Student: The target is a chalcone isomerase domain-containing protein from Pseudomonadota, with this sequence: MIASRWLWLVLLLSGSAFADWREALPDSRVVGSGDFSVFGFRIYSARLWSPAKPFVADAPMALELTYHRDIDREDLVDASIDEIQRISGSAVSDQQLSVWRQQMQQSFVDVQPGMKITGVYLPGREARFYVGPKLQHVVQDSEFAKAFFSIWLDPKTRNPDLREQLLGK

The starting nanobody, numbered sequentially along its chain, is: QLQLVESGGGLVQAGGSMRLSCAASGFRRLTAVGWHRQAPGKQRELVAKILGDTTEYDDSVKGRFTISRDNTKNTVYLQMNSLKVEDTAVYYCAAGGSFLSDDDKYWGQGTQVTVSS

Tutor: All structures and binding outcomes here are computed predictions, and none rests on an experiment.

Student: The first step is K105M, in the binder's CDR3. What happens?

Tutor: It scores level with the starting design, which remains the working design. Methionine rests against the target's Phe39 as lysine did, and binder Ala32 picks up target Phe41. Lysine's hydrocarbon stretch probably matters more here than its charge.

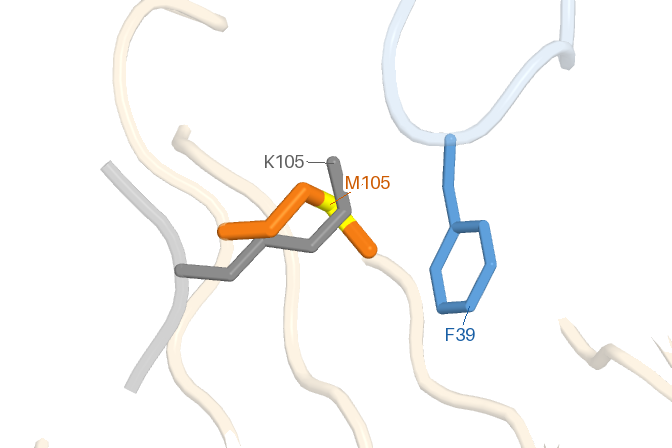
K105M beside target Phe39, with the old side chain gray, the new one orange and the target blue. In every panel, a dashed line is a polar contact in that particular model; a bond that most other predictions lack is treated as absent in the text.

Student: What about K49Q and I50W together, in CDR2?

Tutor: The pair is predicted to weaken binding greatly and is dropped. Binder Lys49 had hydrogen-bonded to the backbone of target Phe39 and leaned on Phe41, which binder Ile50 only grazed. The variant has no reliable placement on the target, and neither mutation can be blamed separately.

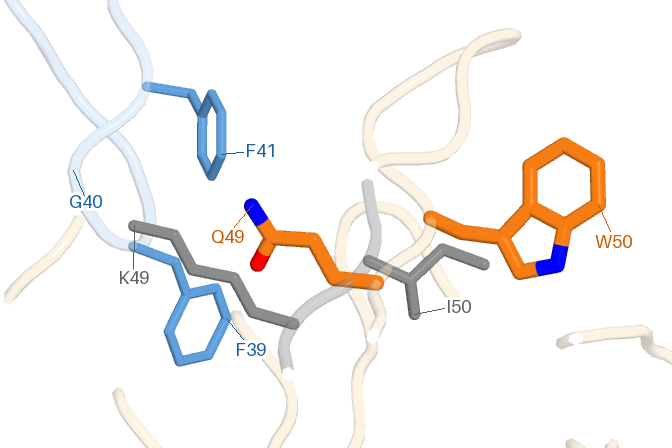
K49Q and I50W with target Phe39, Gly40 and Phe41.

Student: And A32W, E56W, D102N and K105M, spread across the CDRs?

Tutor: The prediction is about even, so the working design stays. Binder Trp32 reaches target Val38 as well as Phe39, which binder Met105 and Leu46 also touch. However, Trp56 loses glutamate's contact with target Phe41, and Asn102 leaves target Phe36 and Val38 while keeping its backbone hydrogen bond to Asn159. Gains and losses may cancel.

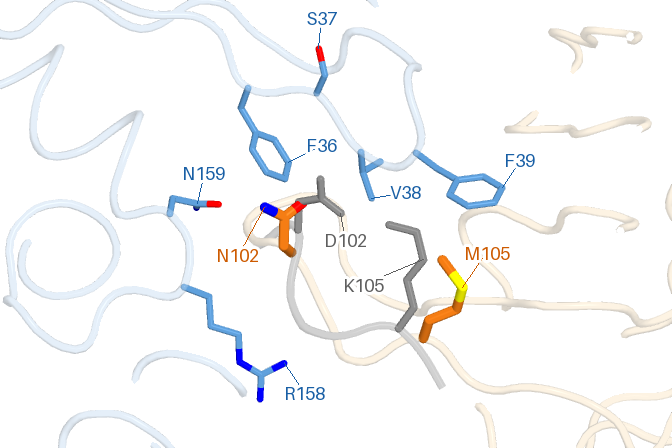
D102N and K105M with target Phe36, Val38, Phe39 and Asn159.

Student: How does G34Y, in CDR1, fare?

Tutor: It scores far below the working design and is discarded. Tyrosine presses against target Phe39, which glycine hardly reached. Elsewhere, binder Arg29 gains target Asp78, and binder Asp102 loses target Phe36. These contacts don't explain so large a drop, though a bulky ring might strain a site that held glycine.

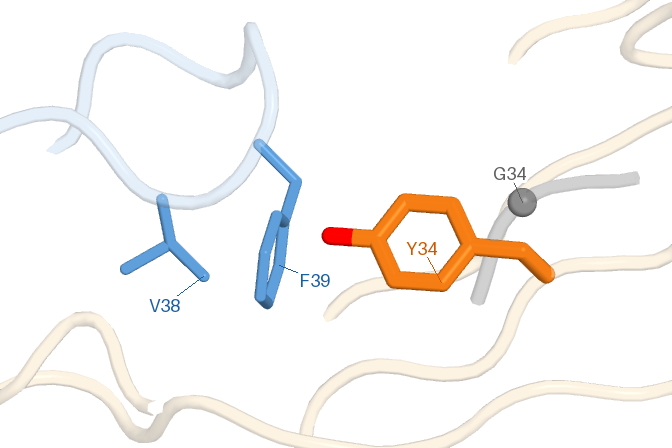
G34Y beside target Val38 and Phe39.

Student: What does R28I do in the same loop?

Tutor: It is predicted to strengthen binding and enters the working design. Binder Arg28 had a salt bridge to target Asp82 but sat near the target's like-charged Arg101. Isoleucine makes no lasting contact. Binder Arg29 now pairs with target Asp78, and binder Leu30 meets target Asp75 and Asp78, although contacts with target Arg69, Ile43 and Phe36 lapse. The benefit may come from the loop resettling or from reduced repulsion.

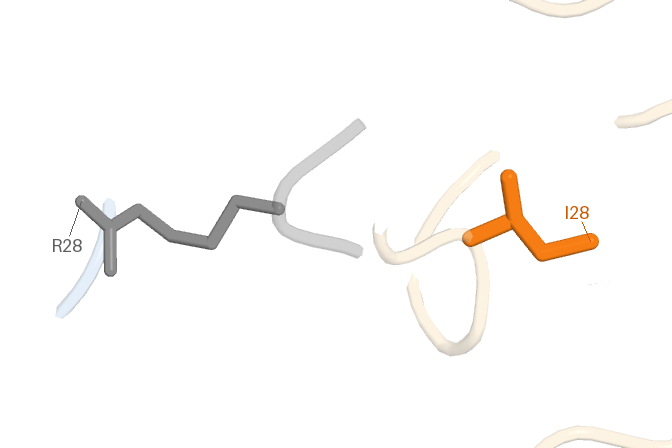
R28I, with the old binder laid onto the new pose and no target residue near enough to draw.

Student: And L51E, in CDR2?

Tutor: That variant is expected to be a much weaker binder and is set aside. Binder Leu51 lay against target Phe41, and with glutamate no dependable pose emerges. Burying a charge against that nonpolar ring is probably costly.

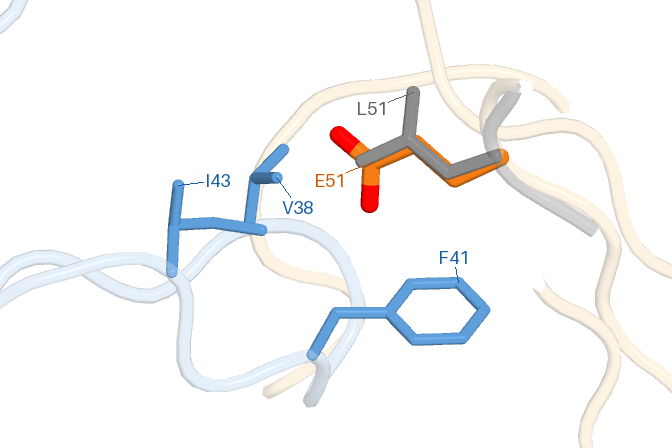
L51E laid onto the earlier design's pose, with target Val38, Phe41 and Ile43.

Student: What comes of F99W, in CDR3?

Tutor: It comes out ahead in the prediction and is kept. Phenylalanine touched target Ile71 and Asp75, whereas tryptophan touches Ile71 and Ile43. The larger ring seems better able to span this hydrophobic pair.

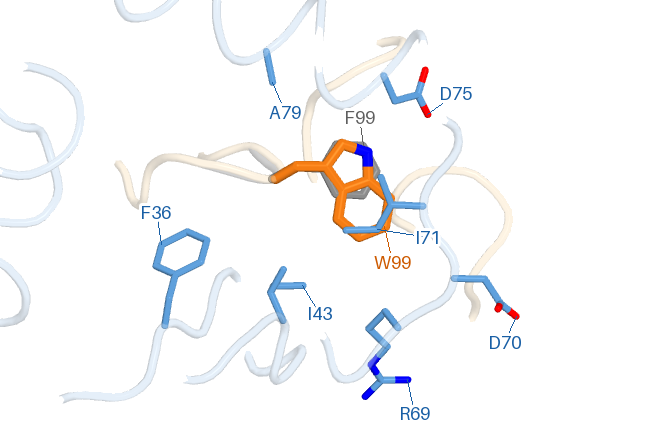
F99W among target residues including Ile43, Ile71 and Asp75.

Student: How about K49R, in CDR2?

Tutor: Predicted binding is essentially unchanged, so lysine stays. In the working design, binder Lys49 hydrogen-bonds to the backbone of target Phe39 and Gly40. Arginine keeps the bond to Phe39, simply rests on Gly40, and still lies against Phe39 and Phe41. Either long, positive donor appears to serve.

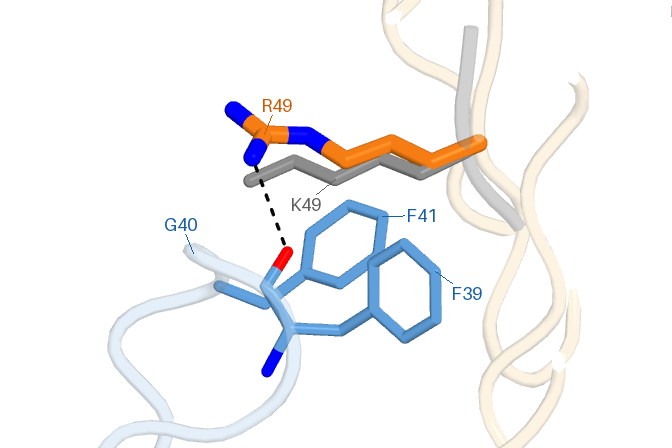
K49R with target Phe39, Gly40 and Phe41.

Student: And L100I, in CDR3?

Tutor: It roughly ties with the working design, and leucine is retained. Both isomers nestle against target Ala79, Ser80 and Ile151, with a backbone hydrogen bond to Asn159. Isoleucine adds contact with target Trp152 and a backbone bond to Tyr44, while binder Ser101 loses target Arg158. This largely nonpolar pocket apparently accepts either shape.

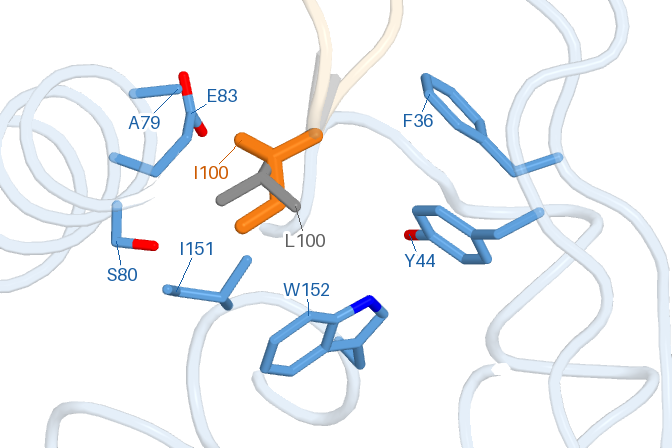
L100I with target Tyr44, Ala79, Ser80, Ile151 and Trp152.

Student: The next step combines S101R and D102N in CDR3. What is the result?

Tutor: It scores above the working design, and both mutations carry forward. Binder Ser101 touched only target Arg158. Arginine adds packing and a salt bridge with target Glu83, despite nearby positive charges on Arg86 and Arg158. Binder Asn102 preserves the backbone bond to target Asn159. The salt bridge is a plausible cause, but this step doesn't separate the mutations.

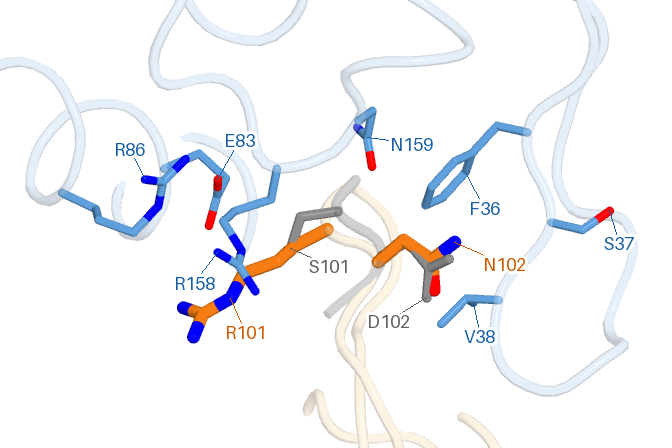
S101R and D102N with target Glu83, Arg86, Arg158 and Asn159.

Student: What about V33K in CDR1, with W99F, L100V and N102W in CDR3?

Tutor: The set falls far behind in the prediction and is rejected. Previously, binder Val33 grazed target Phe39, Trp99 and Leu100 filled hydrophobic sites, and Asn102 bonded through its backbone to target Asn159. The variant can't be placed with confidence. Shrinking the hydrophobic anchors might contribute, as might the added charge or bulk.

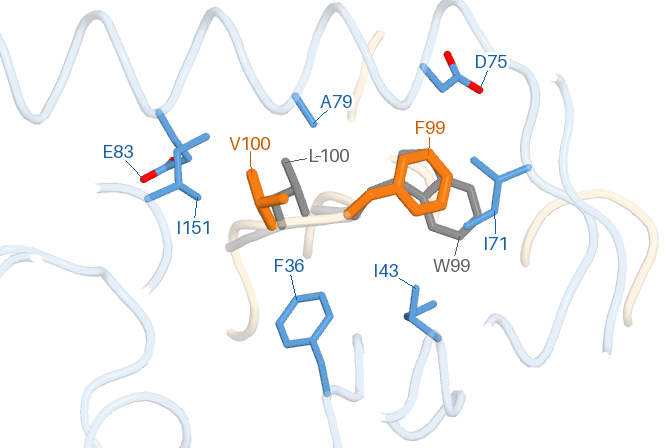
L100V and W99F with target Ile43, Ile71, Ala79 and Ile151.

Student: And L30I in CDR1 with R101V in CDR3?

Tutor: Together they are predicted to weaken binding, so the working design stands. Binder Ile30 touches target Asp75, Asp78 and Ala79, just as leucine did. Binder Val101 sits against target Glu83, Arg158 and Asn159 but cannot form the salt bridge, and binder Leu100 loses target Ile151 while gaining a backbone bond to Tyr44. Those losses may matter, though neither mutation is isolated.

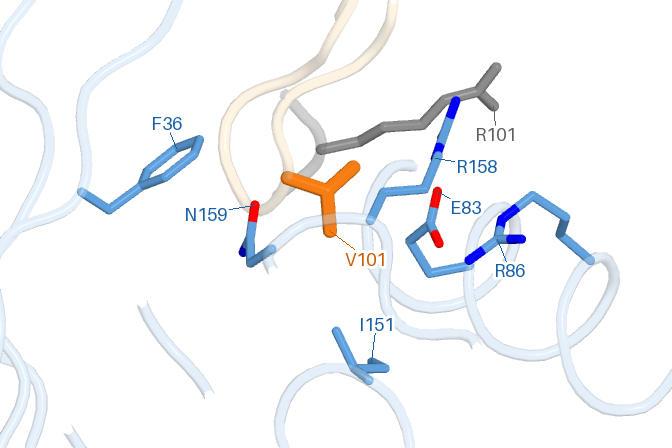
R101V with target Glu83, Ile151, Arg158 and Asn159.

Student: What does G52Q do in CDR2?

Tutor: It scores far below the working design and isn't adopted. Glycine had no stable contact, while glutamine hydrogen-bonds to the backbone of target Asp70, and binder Thr54 bonds to target Arg69. Meanwhile, binder Arg29 loses its salt bridge to target Asp78, and binder Leu30 leaves target Asp78 and Ala79. The gains in CDR2 may come at the expense of CDR1's hold on that helix.

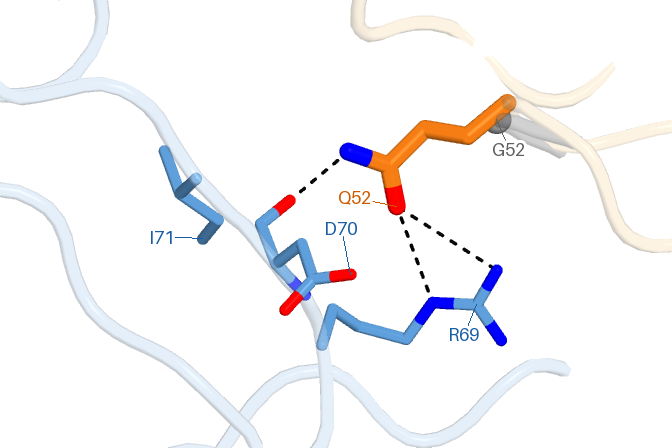
G52Q with target Arg69, Asp70 and Ile71, the old binder laid onto the new pose.

Student: How do R29S, G52S, D53S and S98N fare, across the CDRs?

Tutor: This variant is expected to be a weaker binder and is left behind. Binder Ser29 gives up arginine's salt bridges to target Asp75 and Asp78, while binder Ser52 gains a hydrogen bond to that same Asp75. Binder position 53 stays out of steady contact, and 98 still only skims the target. Lost charge pairing is a reasonable suspect, but the mutations come as a group.

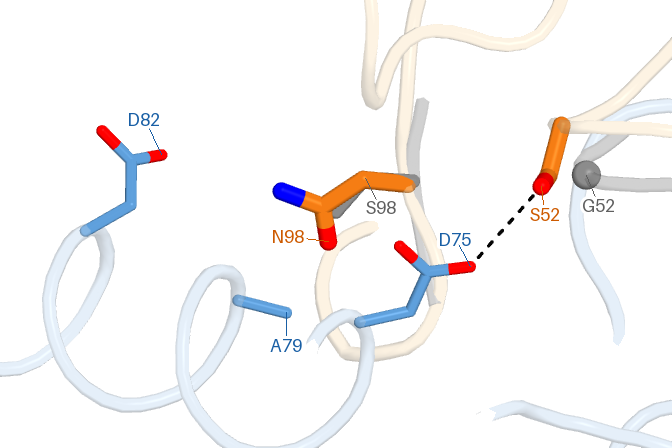
S98N and G52S with target Asp75, Ala79 and Asp82.

Student: And I28R, V33A, G52Q and R101V together?

Tutor: The combination is predicted to strengthen binding and becomes the working design. Binder Arg28 regains its salt bridge to target Asp82, and Ala33, like valine, only brushes target Phe39. Binder Gln52 bonds to the backbone of target Asp70, while its neighbours Leu51 and Thr54 engage target Arg69. Binder Val101 gives up the salt bridge to target Glu83 but still touches it, reaches Ile151 and Trp152, and makes a backbone bond to Asn159.

G52Q alone and R101V with L30I both lost ground, and I28R undoes an earlier gain, so context evidently matters. CDR1 again loses target Asp78, and perhaps binder Arg28 now compensates, but no single mutation can take the credit.

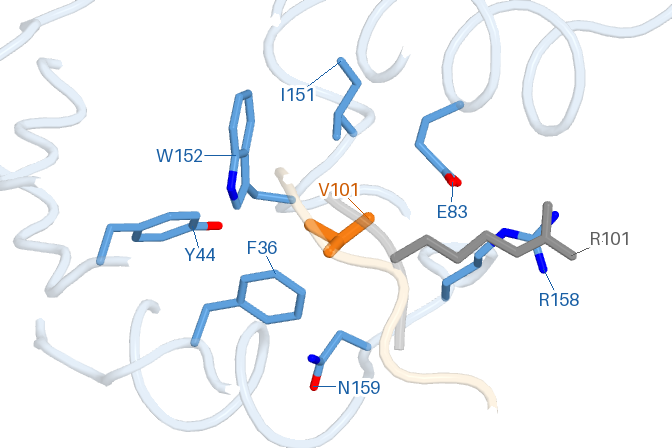
R101V with target Glu83, Ile151, Trp152 and Asn159.

Student: Which design is best overall?

Tutor: That one. It scores far above the start, has a confidently predicted interface, and differs by V33A, G52Q, F99W, S101V and D102N. Its sequence is: QLQLVESGGGLVQAGGSMRLSCAASGFRRLTAAGWHRQAPGKQRELVAKILQDTTEYDDSVKGRFTISRDNTKNTVYLQMNSLKVEDTAVYYCAAGGSWLVNDDKYWGQGTQVTVSS

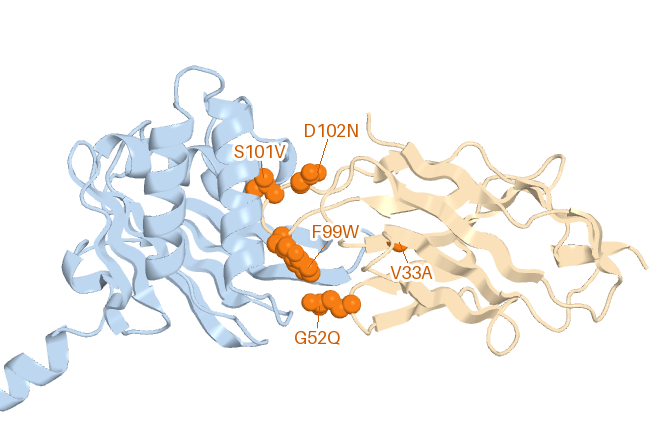
The final complex, with the target pale blue, the binder pale orange and side chains that differ from the start as orange spheres.

Student: So what does this target want from a binder?

Tutor: The predictions favor a hydrophobic stretch in CDR3: tryptophan at 99 against target Ile43 and Ile71, and leucine or isoleucine at 100 against target Ala79 and Ile151. Depending on the accompanying mutations, binder position 101 can take arginine, pairing with target Glu83, or valine, reaching target Ile151 and Trp152.

Around target Phe39 and Phe41, they favor a long, positive hydrogen-bond donor at binder position 49 and a nonpolar side chain at 51. They also favor a CDR1 arginine, at 28 or 29, facing the target's acidic helix.

They argue against a negative charge at binder position 51, a bulky ring at 34, and changing 49 and 50 to glutamine and tryptophan together. Glutamine at 52 is favored only in combination, so a new hydrogen bond should be judged alongside what the other loops lose.